Student: The target is a Tat pathway signal sequence domain protein from Phyllobacteriaceae: MVGSLRRLYPASTAALLALTSFSPATALAAQTQAQSAHDISVELNKLEPLGKGCRAYVVVDNATDAAYSVLKLDIVLFRPDGVIDRRIAIDLGPLPANKKDVKTFDLEATPCSQIGSMFVNDVLECKSGEQDVSDCLDRFAVSSRGPATLSK

The starting binder is a nanobody: QVQLQESGGGLVQPGGSLRLSCAASGDSFSKLTMGWYRQAPGHQRELVAVKGARGRAAYTESVKGRFTISRDNARKMVYLQMNSLKPEDTAVYYCNAGTPTEGFRIYDWREYWGQGTQVTVSS

This is the structural model for those sequences.
């Protein structure tokens, strides 16, 4: 039997165990953070000229088991220079459970170029069926794909 | 109809504090989005703080950490606590209330404004 450093090399399998075993904890933490941040997503996807106004395309992804009949938002519109242009209320409902929808909103007399950002100031009404839902401002995340931003 | 009346403005030294009050009258206060705006001479009116009936408070950047909006739905009152006041905070402060009008999917605002209260921060 070769008295051997080779037998000690198989015992170096401890290095294999240490290197390969810690991904689950990292994945678990990432999964937890993603779940809490993305239950409902509201994305300002596109602004499209429409006559003298602008059509906003909003993608709403309801990844929850709860359906919402009403999600009415108080929206402040800012011009690109940061001056408040106007306030509007929009209803993103109905939002079926476990479904992605595209909603359109036509902003008359507001050219798309005059929209620098949109700010969700408040949730005016939030319902599942006929029941009021509390804390709805905390139930969705906002984002934008275009130059105009959407924030809350 | 909603009517708004501000009070609590005045002259204060830099670093001082004031508490503005806004008394609302009329129905449906609990459904209104309440806010404070200010206008300095030669400037456009700007949003200072806003608080919805169920929403979070939001503040313009220059007042974050110094100003606090609050509301008392039972008394139909809105307050603006202003701490660490600076000369740049000198303005007329306006209480604002808003609610959507009738509409379909998009709703315009019906807004109500108070008459304003002067805040002056100077030595």
């Amino acid at each position: 039997m070769v008295g051997s450093l080779r037998r000690l090399y198989p015992a170096s399998t401890a290095a294999l165990l240490a290197l390969t075993s810690f991904s689950p904890a990292t994945a678990l933490a990432a999964q937890t953070q993603a779940q809490s941040a993305h239950d409902i997503s509201v994305e300002l996807n596109k602004l499209e000229p429409l006559g003298k106004g602008c059509r906003a395309y909003v993608v709403v992804d309801n990844a929850t088991d709860a359906a919402y009949s009403v999600l009415k938002l108080d929206i402040v519109l800012f011009r690109p220079d940061g001056v408040i242009d106007r306030r509007i209320a929009i209803d993103l409902g109905p939002l079926p459970a476990n479904k992605k929808d595209v909603k359109t909103f036509d902003l008359e007399a507001t050219p798309c170029s005059q929209i620098g950002s949109m700010f969700v100031n408040d949730v005016l009404e939030c319902k599942s069926g006929e029941q009021d839902v509390s804390d709805c401002l905390d139930r969705f995340a906002v984002s934008s794909r275009g130059p105009a931003t959407l924030s809350k | 109809q909603v009517q708004l009346q501000e009070s609590g403005g005045g002259l204060v030294q830099p670093g001082g504090s004031l508490r503005l009050s806004c008394a609302a009258s009329g129905d449906s206060f609990s459904k209104l989005t309440m806010g404070w705006y200010r206008q300095a001479p030669g400037h456009q009116r700007e949003l200072v703080a806003v608080k919805g009936a169920r929403g979070r408070a939001a503040y313009t950047e220059s007042v974050k950490g110094r100003f606090t909006i609050s509301r008392d739905n039972a008394r139909k009152m809105v307050y603006l606590q202003m701490n660490s006041l600076k000369p740049e905070d000198t303005a007329v402060y306006y209480c604002n209330a808003g609610t959507p009008t009738e509409g379909f999917r998009i709703y315009d605002w019906r807004e109500y404004w108070g008459q304003g209260t002067q805040v002056t921060v100077s030595s």

Numbering each chain sequentially, with no antibody scheme, how does it sit?

Tutor: Its CDR3 loop pairs backbone to backbone with the target strand carrying Ala89 and Asp91, and also contacts target Arg87. CDR2 meets target Phe119, Asn121 and Asp122, while the framework rests against target Ile84. All structures and binding effects here are computational predictions, not measurements.

Student: Does the binder swap p.Tyr107Trp improve binding, or is it a liability?

Tutor: It's a major predicted liability. In CDR3, Tyr107 lies against target Lys72, Ala89 and Asp91, sharing a backbone hydrogen bond with Ala89. The candidate has no reliable pose, perhaps because the larger ring disrupts that pairing. The start remains the parent, the best design so far.

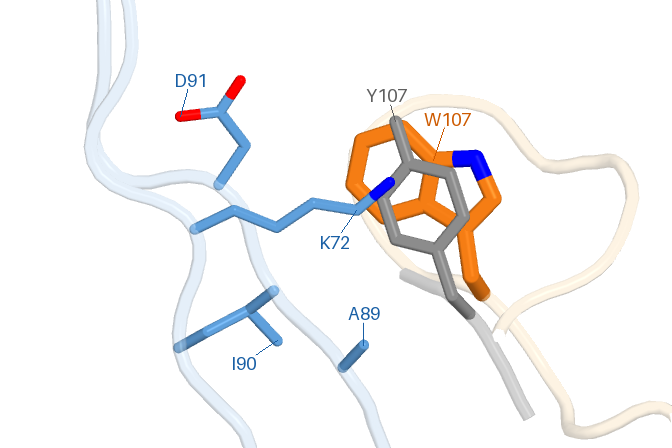
The p.Tyr107Trp swap, old side chain gray and new orange, with target Lys72, Ala89, Ile90 and Asp91 in blue. These views use one predicted model apiece and draw its polar contacts as dashes; the text counts only contacts that most of the models share.

Student: Is binding lost with p.Pro100Lys?

Tutor: Yes, predicted binding declines sharply. Pro100 in CDR3 rests on target Leu124, and with lysine the binder cannot be placed confidently. A flexible, charged residue may sacrifice both that nonpolar contact and the loop's shape.

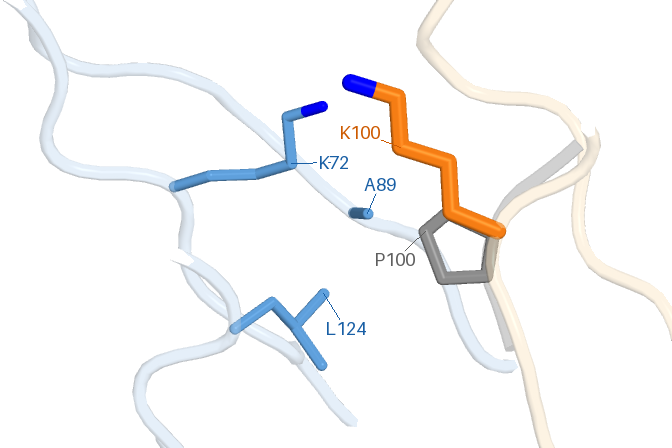
The p.Pro100Lys candidate laid onto the parent's pose, with target Lys72, Ala89 and Leu124.

Student: How does p.Trp109Phe fare against the parent?

Tutor: About equally, as modelled. The smaller CDR3 ring keeps target Asp74, Arg87 and Ile88, trading Leu124 for Ala89. Target Arg87 loses its salt bridge with binder Glu111 but gains a hydrogen bond from binder Thr33, which may compensate. Tryptophan stays.

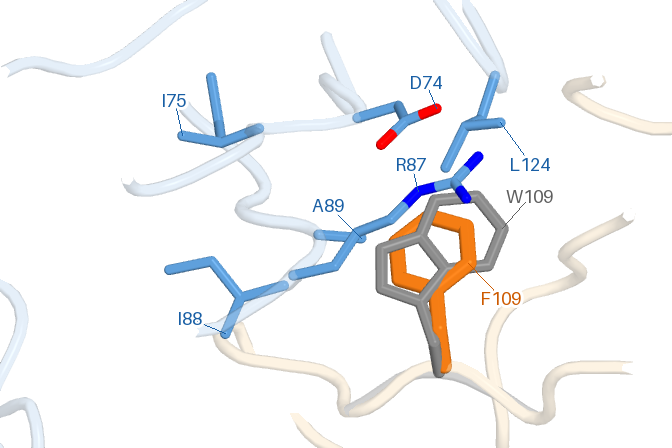
The p.Trp109Phe swap with target Asp74, Arg87, Ile88, Ala89 and Leu124.

Student: Does p.Arg56Leu help or hurt?

Tutor: It hurts predicted binding. Arg56 in CDR2 only grazes target Asn121, whereas leucine settles against target Val123. That nonpolar contact looks reasonable, so the contacts don't explain the decline.

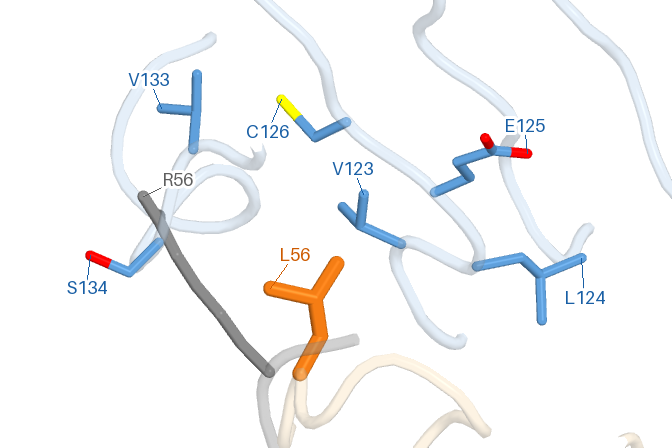
The p.Arg56Leu swap, with the parent laid onto the new pose, near target Val123, Leu124 and Ser134.

Student: Does p.Arg54Gly cost any binding?

Tutor: No, it's predicted to be roughly preserved. Arg54 in CDR2 brushes target Asp122, and glycine hydrogen-bonds to it through the backbone. The side chain seems dispensable, but the parent is unchanged.

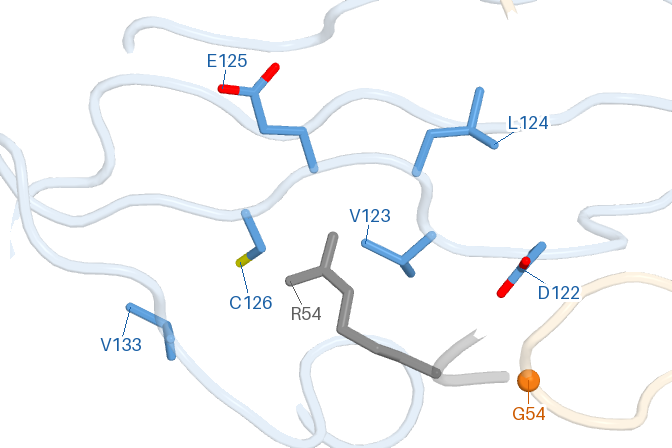
The p.Arg54Gly swap with target Asp122, Val123 and Leu124.

Student: How does p.Gly52Met compare?

Tutor: It's predicted to fare far worse. Gly52 in CDR2 sits at the edge of contact with target Asp122, and methionine leaves no dependable pose. There may be no room for a long side chain.

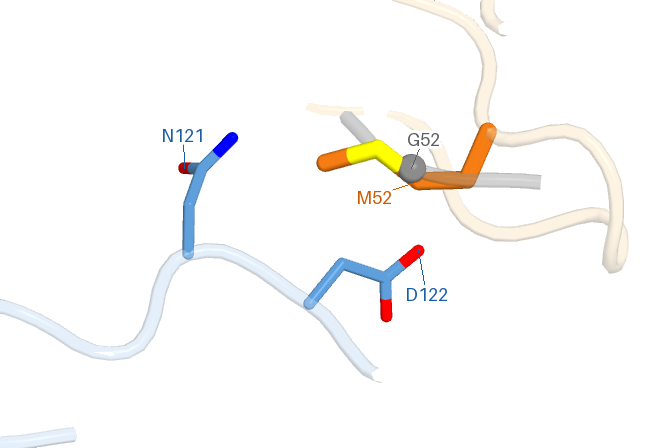
The p.Gly52Met swap with target Asn121 and Asp122.

Student: Is p.Tyr107Leu an improvement or a liability?

Tutor: It greatly improves predicted binding, and this candidate becomes the parent. Leucine keeps the packing against target Lys72 and Ala89 and the backbone bond, dropping the Asp91 contact. Given tryptophan's result, a compact nonpolar side chain may fit beside this strand better than an aromatic ring.

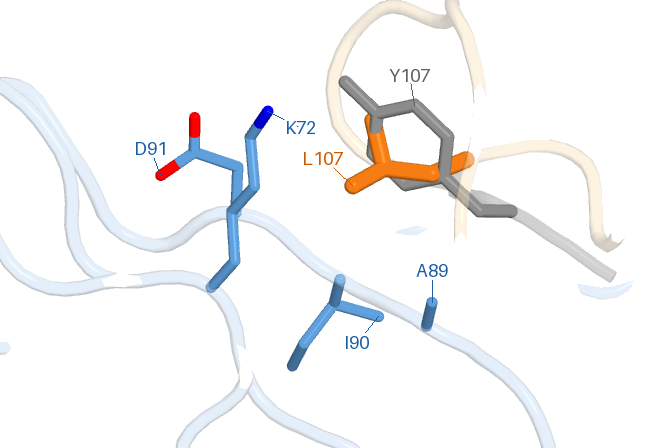
The p.Tyr107Leu swap with target Lys72, Ala89, Ile90 and Asp91.

Student: Is binding lost with p.Arg105Lys?

Tutor: Yes, modelled binding declines. Arg105 in CDR3 lies against target Phe105 and, despite their like charges, Lys103, while pairing backbones with target Asp91. Lysine keeps the Phe105 contact and hydrogen-bonds to target Thr104, but loses that pairing. Arginine's flat tip may position the loop better.

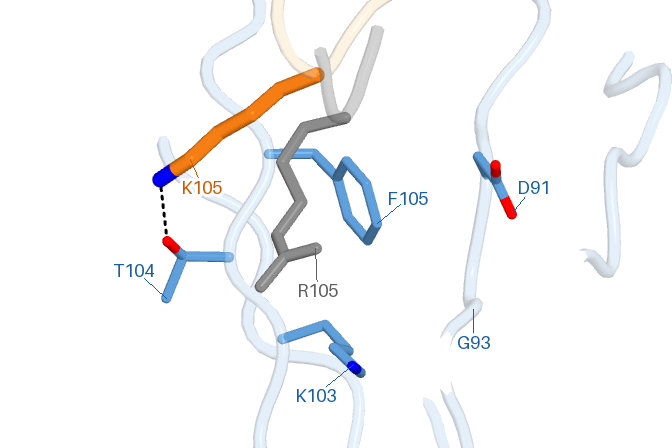
The p.Arg105Lys swap with target Asp91, Lys103, Thr104 and Phe105.

Student: How does p.Glu111Gly fare?

Tutor: Far worse, by prediction. Glu111 in CDR3 forms a salt bridge with target Arg87, and glycine leaves the pose uncertain. Since p.Trp109Phe tolerates losing that bridge, added backbone flexibility may share the blame.

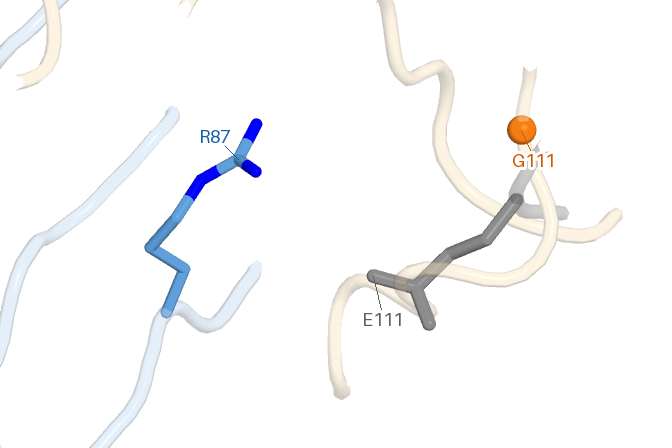
The p.Glu111Gly swap with target Arg87.

Student: Does p.Glu102Asp help or hinder?

Tutor: Neither; it's computed to be neutral and isn't kept. Neither acid makes a lasting target contact from this CDR3 position, so shortening it probably matters little.

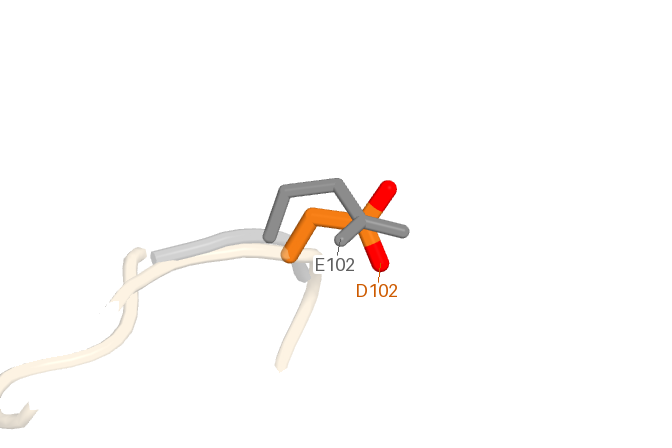
The p.Glu102Asp swap, with no target residue close enough to draw.

Student: Does binding drop with p.Ala57Tyr?

Tutor: Yes, it's expected to. Both residues merely skim target Phe119 and Asn121 from CDR2. Binder Arg56 even gains contacts with target Asn121, Leu137 and Lys152, leaving the decline unexplained.

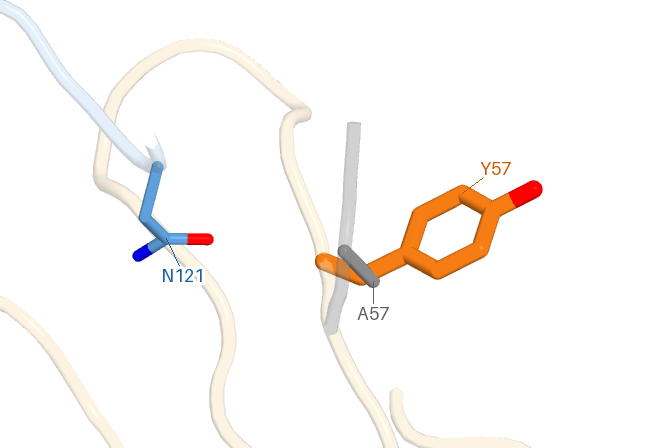
The p.Ala57Tyr swap with target Asn121.

Student: How does p.Gly98Ala compare with the parent?

Tutor: It's predicted to fare better, and joins Leu107 in the new parent. Gly98 in CDR3 has no consistent target contact, while alanine just reaches target Arg87. So light a touch suggests that the benefit may come from steadying the loop.

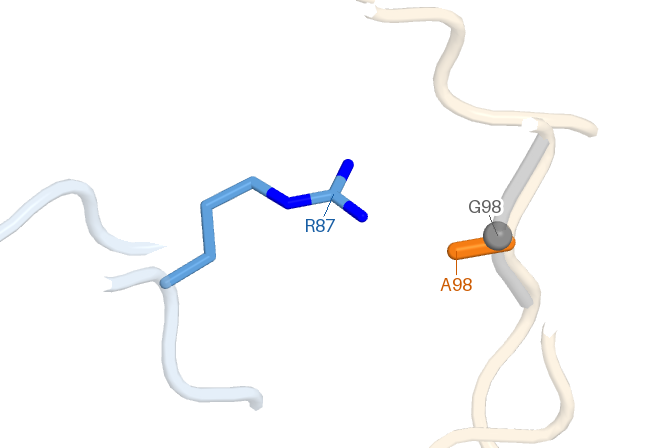
The p.Gly98Ala swap with target Arg87.

Student: Does p.Val50Phe improve binding or harm it?

Tutor: It badly harms predicted binding. Val50 in CDR2 nestles against target Arg87 and Asn121. Phenylalanine keeps both and adds target Asp74, but binder Ile106 loses touch with target Asp106. The ring may wedge the interface out of position.

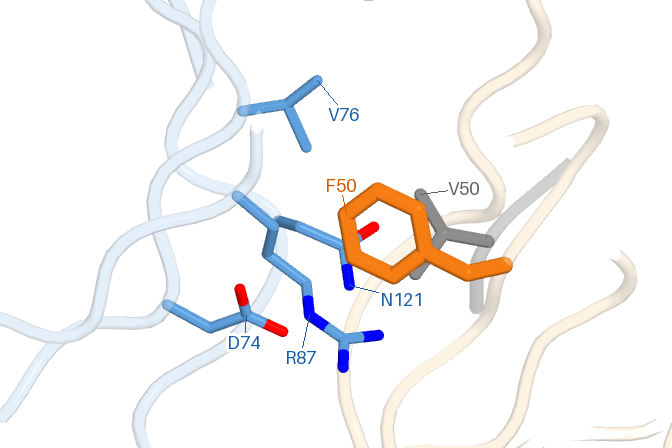
The p.Val50Phe swap with target Asp74, Val76, Arg87 and Asn121.

Student: Is binding lost with p.Tyr59Thr?

Tutor: No, modelled binding holds about level. Both CDR2 residues lightly touch target Phe78 and Ile84, though threonine misses Gly82. Binder Thr33 gains contacts with target Asp74 and Asn121, and binder Ala58 with target Phe78, without evident benefit. Tyrosine stays, although its ring seems unnecessary.

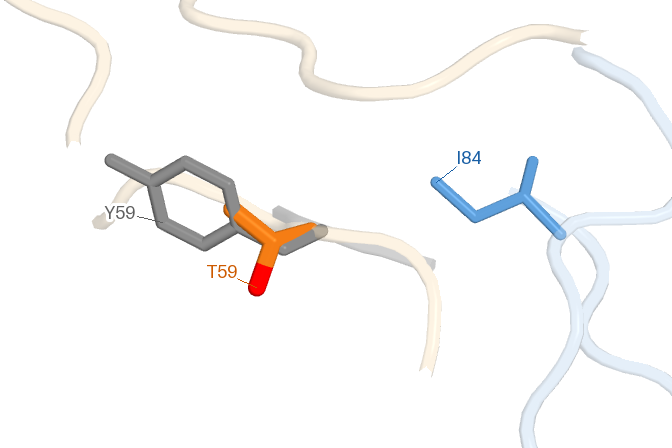
The p.Tyr59Thr swap with target Ile84.

Student: How does p.Arg54Gly fare on the current parent?

Tutor: Again about equally in prediction, so it isn't kept. Binder Arg54 now hydrogen-bonds to the backbone of target Ser134, whereas glycine bonds through its own backbone to target Asp122, plausibly an even exchange.

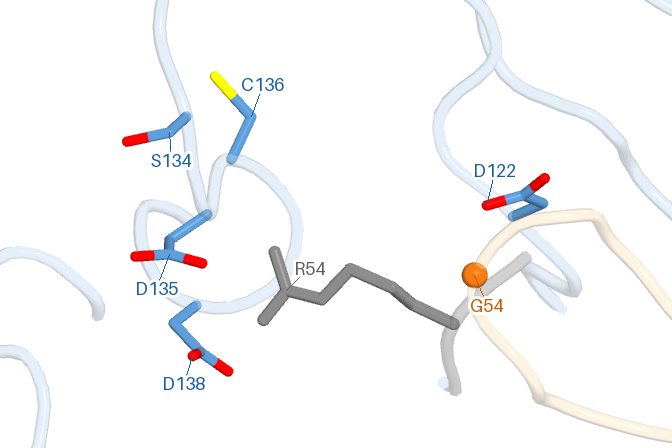
The p.Arg54Gly swap with target Asp122, Ser134 and Asp135.

Student: Is p.Ala58Trp a gain or a liability?

Tutor: A severe predicted liability. Ala58 in CDR2 tucks against target Val76 and Phe119, and tryptophan yields no trustworthy pose. This nonpolar patch probably has room for a methyl group but not a double ring.

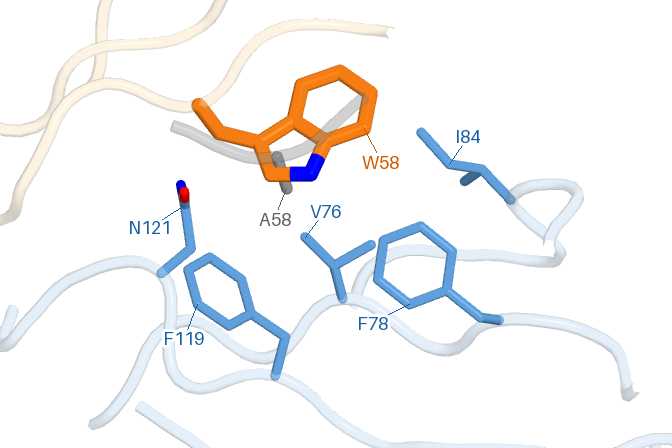
The p.Ala58Trp swap with target Val76, Phe78, Ile84, Phe119 and Asn121.

Student: Which design is best overall?

Tutor: The one carrying p.Tyr107Leu and p.Gly98Ala, with a confidently modelled interface and far better predicted binding than the start: QVQLQESGGGLVQPGGSLRLSCAASGDSFSKLTMGWYRQAPGHQRELVAVKGARGRAAYTESVKGRFTISRDNARKMVYLQMNSLKPEDTAVYYCNAATPTEGFRILDWREYWGQGTQVTVSS

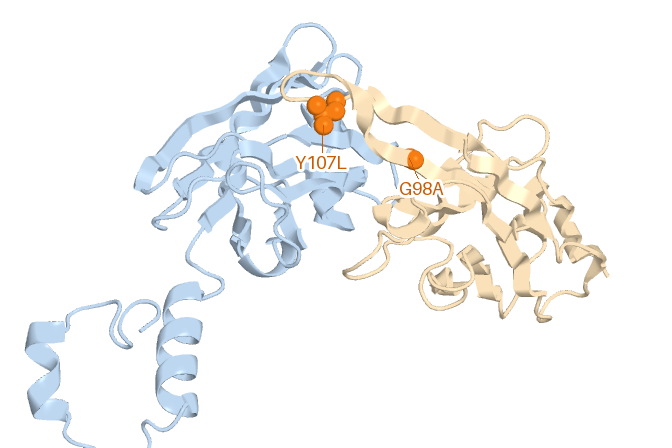
The final complex, target pale blue and binder pale orange, with the side chains from p.Gly98Ala and p.Tyr107Leu as orange spheres.

Student: What does this target want from a binder?

Tutor: The predictions favor a CDR3 that pairs backbones with target Ala89 and Asp91, using compact leucine at binder position 107 and arginine at 105. They favor alanine at binder position 98, proline at 100 against target Leu124, an aromatic ring at 109, and glutamate at 111 facing target Arg87. In CDR2, they favor small residues: Val50, Gly52, Ala57 and Ala58.

Binder positions 54, 59 and 102 tolerate the swaps tried. The predictions argue against bulk at those small CDR2 positions, leucine at 56, tryptophan at 107, lysine at 100 or 105, and glycine at 111.